User: The target is large ribosomal subunit protein bL17, from bacteria: MLHRKKGRKFGRKRDQHKALLKSMARSLILHEKIKTTHAKAKELAPYVEKLITRAKKNNLQAHRMIARVLDDKPRKKLVNEITKKYDKRQGGYTRITRLGARKSDSAQMAIIEFV

The starting binder is a nanobody: QVQLVETGGGSVQAGDSLTLSCAASERLSSNTWLGWYRQVPGKEREPVAALEVGSGSTNYADSVEGRFTISRDNAKNTMYLRMSSLKPEDTAVYYCAAHESSGEYVFDSYWGQGTQVTVSS

Folding the sequences together gives this model.
């Protein structure tokens, strides 16, 4: 029997990746500066910046979208604190600072922070 | 509070060498990432070179690889950037930084005041 469960294996990695991205977004919002791989930071930046852009709209649709991604504490911080810093700014809400390669797996490390 | 102080900046001719020093006021943990960054007015700071304290692993920007060398003297709590074959494009304010972490999501970053490097053609 030749069939491994291709969808299960692929689907699990995608689900774990989505969960990690949401977790990193939560941590970035709460701490305003986090360390991760450069690849993850580059993926996280547009994700979080989209959340800020939507929070600036401050309408029911935006609040519903953000609530699907963030639990109450980070959502309130995003809407009430972080987004207000960028009232006049259009994009570019994050900065990525490269650190260098991690020894264990040579992954390129970075810091992502709100500007 | 960790303080970082850069020295060794100055004006030089294209092709010359300079060595920048960054002294830390206290010992940094093995989980620390040390780095040199540079900034031209109107642009964001860009990474130049990095060193992980625990592993000794180094990394360089493409524009300086082969010309710049980052190193560390553990006994003196000092990091260095040896810059050779300098070009006018290397003209910038150079900053050292230490990014000390206790976990993936918790860390402190310390920055020096910057030292000017000017390379004339």

Where does it sit on the target?

Model: Mainly against the target's strand residues K33 to K35 and T97 to R102, plus I111 and the loop residue K103. Binder W33, in CDR1, lies across target L99 to R102, with CDR2 nearby at target G100 and K103. Framework Y37 and P47 meet the target's T97–R98 stretch, while CDR3 covers the area around target K35. Numbering is sequential along each chain, with no antibody scheme. All structures and binding outcomes here are computed predictions, not measurements.

User: Is the N59R variant an improvement over the starting binder?

Model: No, it's a predicted step backward. N59, in CDR2, rests against target G100, and with arginine the binder has no reliable placement. A long, charged side chain may fit poorly so close to the target's backbone.

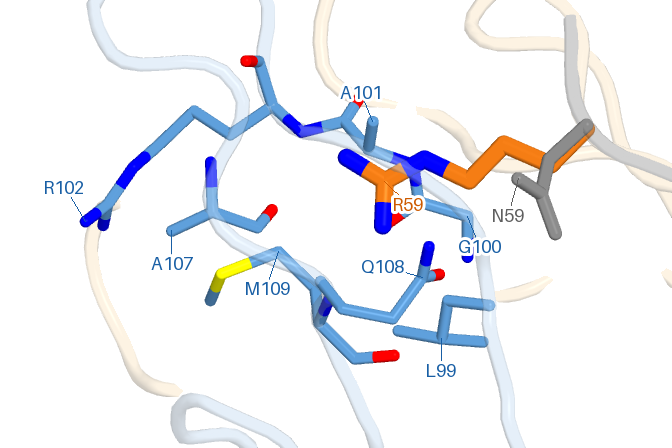
N59R overlaid on the earlier pose near target G100 and A101, with the old side chain gray, the new one orange and target residues blue. In every panel, a dashed line is a polar contact in that particular model; the text follows the consensus of the predictions, so the two can differ.

User: Would you keep the S101T variant or drop it?

Model: Keep it; predicted binding improves, making this the running best. In CDR3, serine hydrogen-bonds to target K35. Threonine preserves that bond and also packs against the lysine, probably through its extra methyl group. In this model, binder V106 occupies the patch that F107 covers in the starting design.

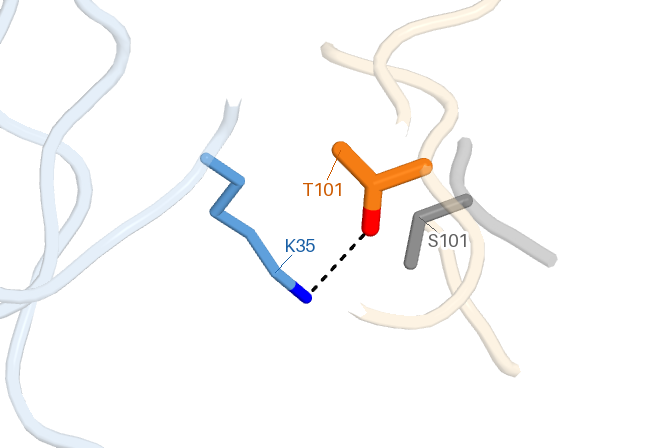
S101T beside target K35.

User: How's binding affected by S55Y/N59H/Y105S?

Model: Very negatively, in the prediction. Binder S55 normally touches target K103, N59 meets target G100 and A101, and Y105 leans on target H31. The variant has no dependable pose, so added bulk in CDR2 can't be separated from the loss of a ring in CDR3.

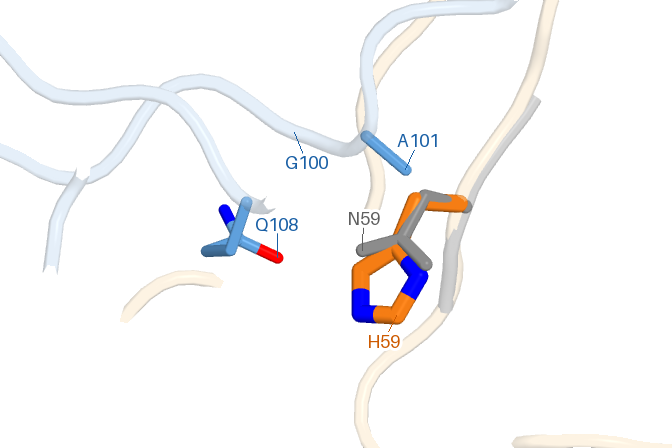
N59H overlaid on the earlier pose near target G100, A101 and Q108.

User: For H99V/G103E/V106I, indicate the direction of any change in binding.

Model: Steeply downward: modelled binding deteriorates, and no clear pose emerges. Beforehand, binder H99 contacts target L99 and I111, the G103 backbone hydrogen-bonds to target K35, and V106 nestles among target K33, I34, K35 and I111. Together, the mutations may distort a closely fitted CDR3.

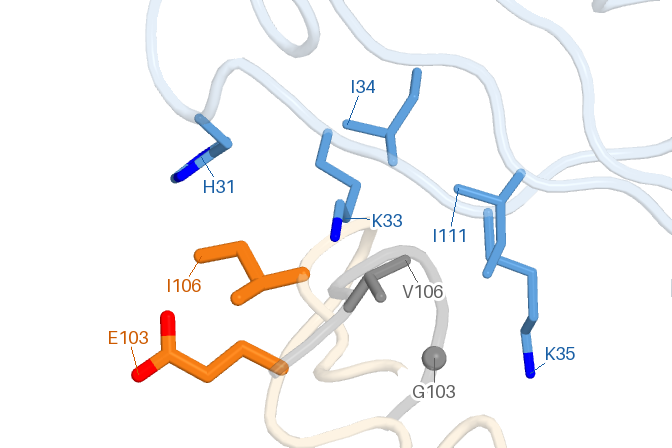
V106I and G103E overlaid on the earlier pose near target K33, I34, K35 and I111.

User: Is E52D/S57H/G103L an improvement over the running best?

Model: No, it's predicted to be a large step backward. Binder E52 grazes target K103 and S57 rests against it, but the variant can't be placed with confidence. Losing the flexible G103 might disturb its backbone bond to target K35, though that mutation isn't isolated.

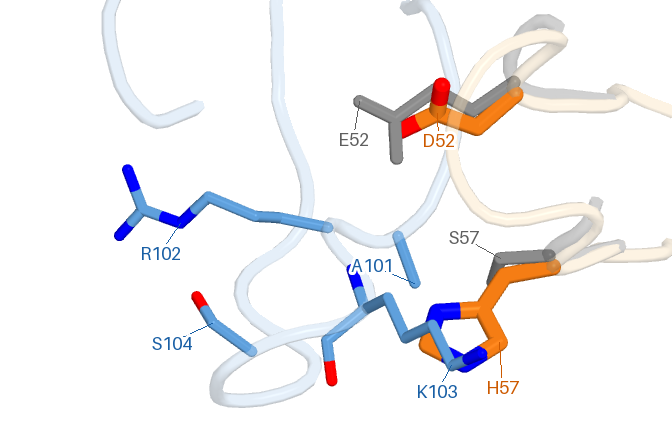
S57H and E52D overlaid on the earlier pose near target R102 and K103.

User: Would you keep A50M/N59W/G103W or drop it?

Model: Drop it; computed binding suffers badly, with no trustworthy pose. Binder A50 only brushes target L99 and G100, while N59 and G103 already sit against the target. All three become much larger, so crowding is a plausible cause.

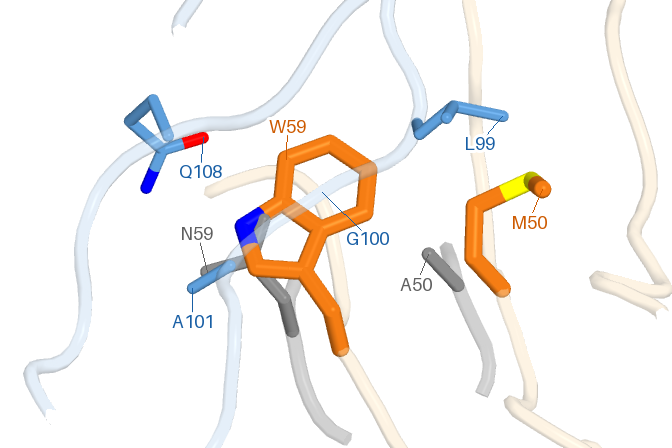
N59W and A50M near target L99, G100 and A101.

User: How's binding affected by W33I?

Model: Negatively, by a wide predicted margin. The binder's tryptophan spans target L99, G100, A101, R102 and M109, and isoleucine leaves the pose uncertain. A compact, branched side chain probably can't cover this stretch as a broad, flat ring does.

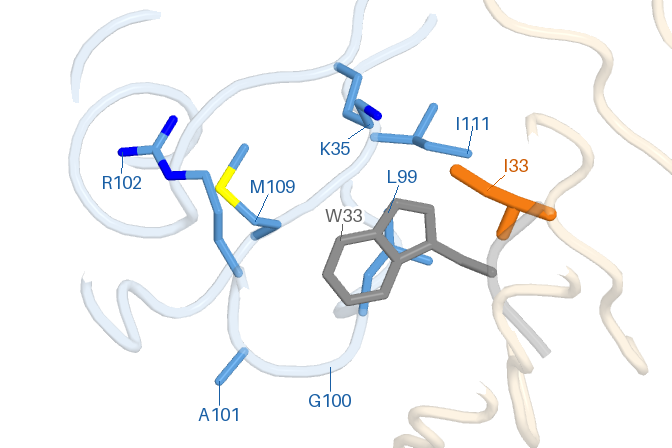
W33I near target L99 to R102 and M109.

User: Which way, if any, does binding move with S55G/Y105R/V106S?

Model: Sharply downward, according to the prediction, and no convincing pose remains. The original residues touch target K103, H31 and the patch around I34, respectively. Putting polar serine in valine's packed position could be costly, but the other mutations may contribute.

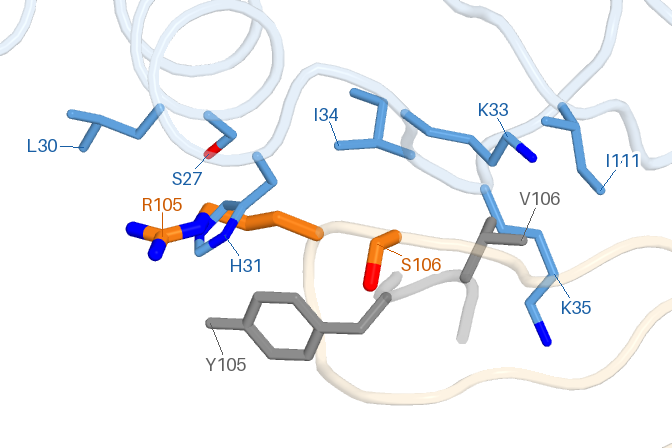
V106S and Y105R overlaid on the earlier pose near target H31, K33, I34 and I111.

User: Does E52M improve on the running best?

Model: No, predicted binding slips back. Glutamate lightly touches target K103, whereas methionine finds no lasting contact, and binder W33 loses its packing against target R102. Removing a negative charge near these basic residues may explain the decline.

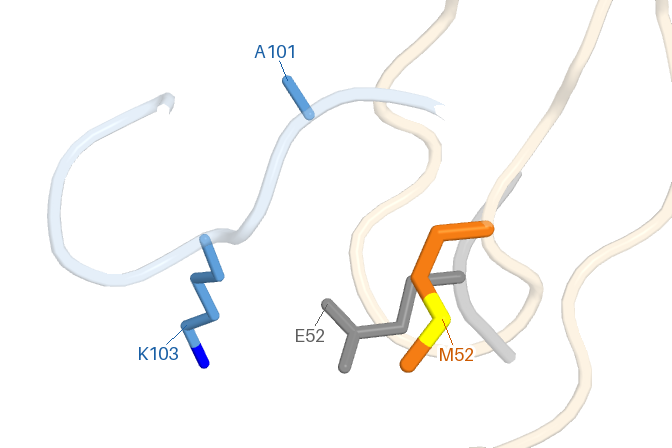
E52M near target A101 and K103.

User: Would you keep Y105I or drop it?

Model: Either way; expected binding doesn't really shift, and S101T remains the running best. Isoleucine lies against target H31 as tyrosine does, so the ring seems dispensable. Binder V106 gains a backbone-to-backbone hydrogen bond with target K33, and binder S109 also bonds to that lysine, without a clear net benefit.

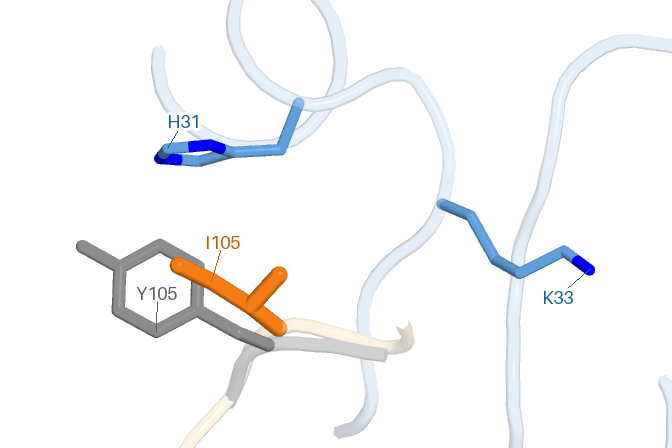
Y105I beside target H31 and K33.

User: How's binding affected by E52M/Y105I/F107R?

Model: Positively, in the model, so all three join S101T in the running best. Binder I105 still meets target H31, and the bonds from V106 and S109 to target K33 appear again. Neither M52 nor residue 107, old or new, holds a steady contact. Meanwhile, binder W33 loses target R102, and T101 loses its hydrogen bond to target K35.

These contacts don't explain the gain. E52M alone fares worse and Y105I alone is neutral, which points to F107R or to the combination.

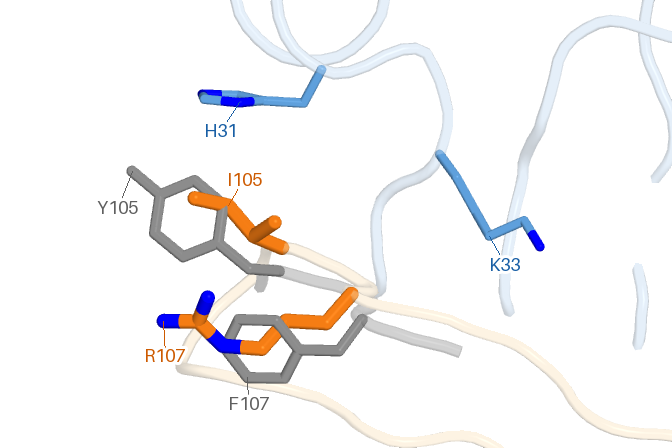
Y105I and F107R near target H31 and K33.

User: For W33T/E104N/V106Q, what is the direction of any change?

Model: Downward: predicted binding deteriorates greatly, and the pose is unresolved. In the running best, E104 hydrogen-bonds to target S27 and pairs its backbone with target K35. The variant shortens that side chain, removes the W33 ring and makes position 106 polar, any of which might loosen the fit.

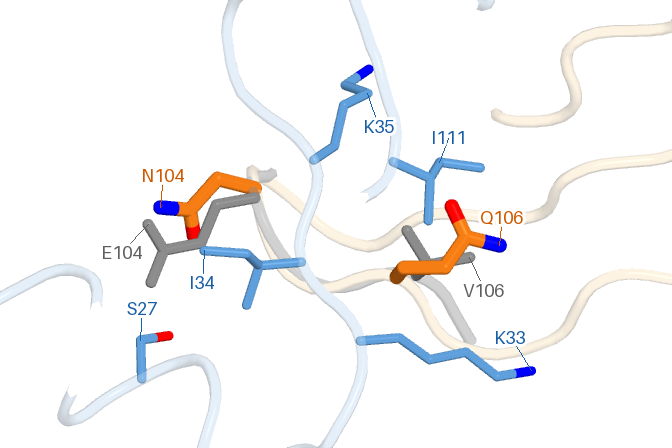
V106Q and E104N near target S27, K33, I34 and K35.

User: Is S57N/H99F/I105T an improvement over the running best?

Model: No, it's a step backward in computed binding. Binder N57 sits more firmly on target K103, F99 reaches target T97 as well as L99 and I111, and T101 regains its bond to target K35. However, T105 lets go of target H31, and V106 loses its backbone bond to target K33. Those losses may outweigh the added packing.

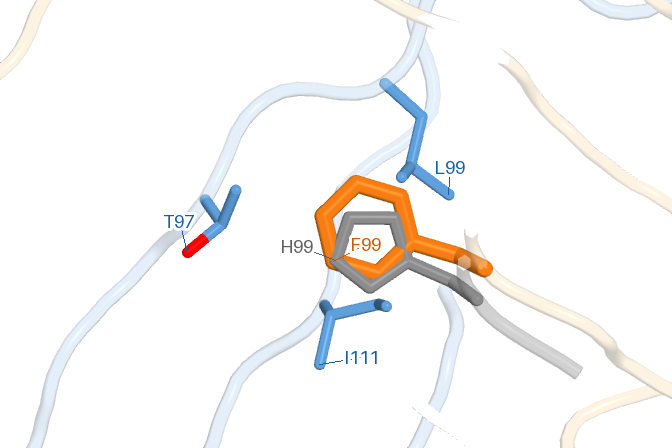
H99F among target T97, L99 and I111.

User: Keep S109T or drop it?

Model: Drop it; binding is expected to suffer severely. Serine and threonine both hydrogen-bond from this CDR3 position to target K33, while elsewhere binder W33 loses contact with target A101. That hardly explains so large a fall, though the branched side chain might nudge the loop.

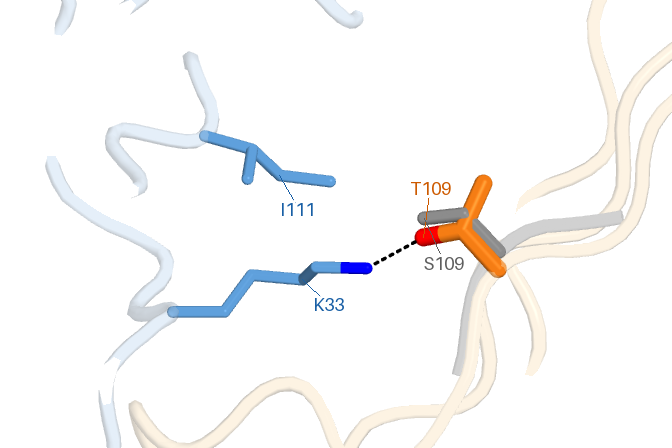
S109T beside target K33 and I111.

User: How's binding affected by S55D?

Model: Positively, by prediction, and S55D joins the running best. Serine only skims target K103, whereas aspartate packs against it. A negative side chain plausibly suits the lysine's positive charge, although no salt bridge is modelled.

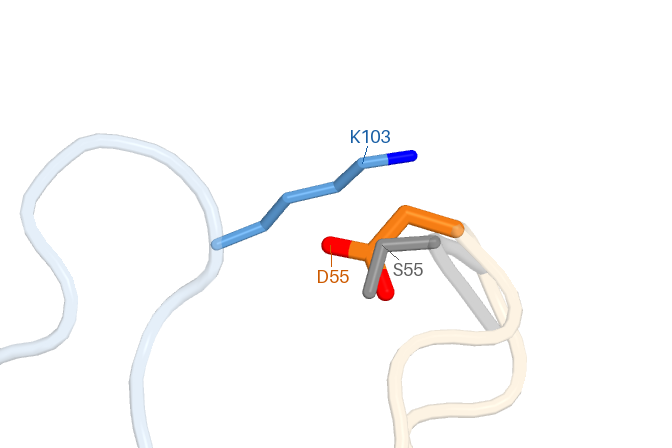
S55D beside target K103.

User: For W33Y/E104Q/R107K, indicate the direction of any change.

Model: Downward: modelled binding deteriorates a great deal. Binder Y33 retains target K35 and L99 but gives up G100, A101 and M109. Q104 keeps its backbone bond while trading the bond to target S27 for packing on I34. Residue 107 still has no stable partner, and binder T101 stops packing against target K35. The smaller ring at 33 is a likely contributor, though it isn't tested alone.

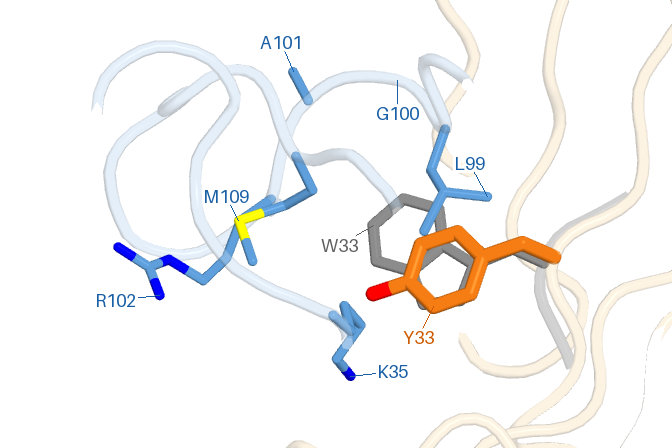
W33Y near target K35, L99 to R102 and M109.

User: Is E104M an improvement over the running best?

Model: No, it's predicted to be on par, and isn't carried forward. Methionine exchanges the hydrogen bond to target S27 for contact with target I34, keeping the backbone pairing with K35. Binder T101 recovers its bond to target K35, while V106 loses its backbone bond to target K33. The trades appear to cancel.

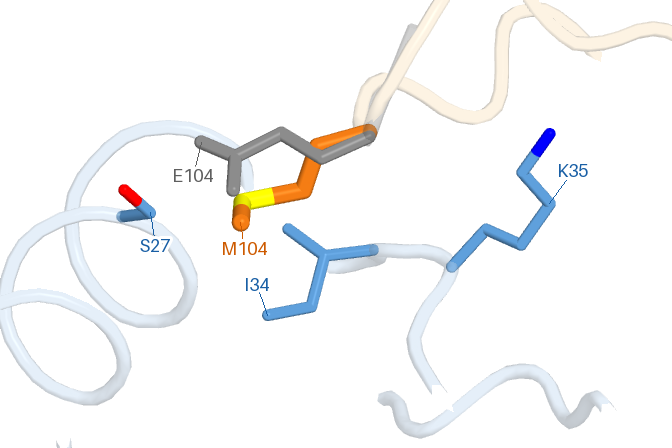
E104M near target S27, I34 and K35.

User: On the present running best, would you keep W33I or drop it?

Model: Drop it; predicted binding suffers. Tryptophan here covers target K35, L99, G100, A101 and M109, but isoleucine reaches only L99. Target K35 also loses its packing with binder T101 and its bond to the G103 backbone, suggesting that the tryptophan helps support CDR3.

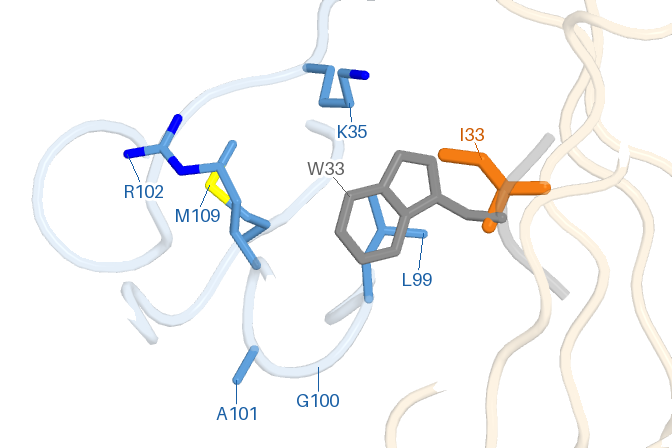
W33I near target K35, L99 to R102 and M109.

User: Which design is best overall?

Model: The E52M/S55D/S101T/Y105I/F107R variant. Its predicted binding is far better than the starting binder's, with moderate confidence in the interface.

Its sequence is: QVQLVETGGGSVQAGDSLTLSCAASERLSSNTWLGWYRQVPGKEREPVAALMVGDGSTNYADSVEGRFTISRDNAKNTMYLRMSSLKPEDTAVYYCAAHETSGEIVRDSYWGQGTQVTVSS

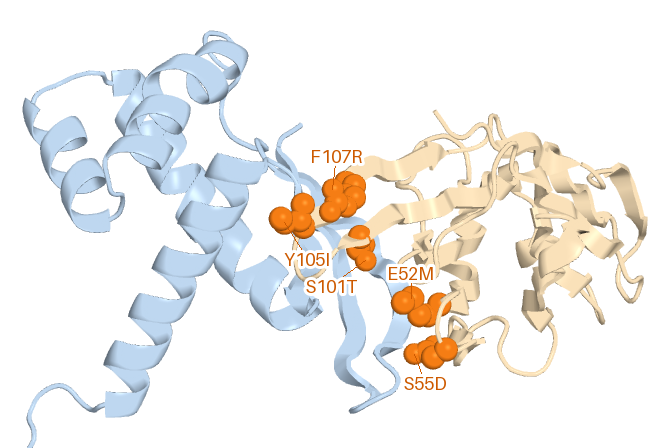
The whole final complex, with the target pale blue, the binder pale orange and side chains that differ from the start as orange spheres.

User: What does this target want from a binder?

Model: The predictions favor a broad aromatic side chain, tryptophan, at binder position 33, covering target L99 to A101 and reaching K35 and M109. Framework Y37, P47 and W111 add contacts around target T97 and R98, though no variant tests them.

They also favor a CDR3 whose backbone bonds to target K33 and K35 through G103, E104 and V106. Around those bonds, threonine at 101 packs on target K35, isoleucine or tyrosine at 105 meets target H31, and valine at 106 and histidine at 99 cover target I111. Position 104 accepts glutamate or methionine, while 109 prefers serine to threonine. In CDR2, aspartate at 55 suits target K103. Binder M52 and R107 are favored only as part of a combination, with no clear interface role.

The predictions argue against shrinking W33, placing arginine at 59 or adding a branch at 109. Other bulky residues at 59 and replacements of G103 or V106 also look risky, although that evidence comes only from variants with several mutations.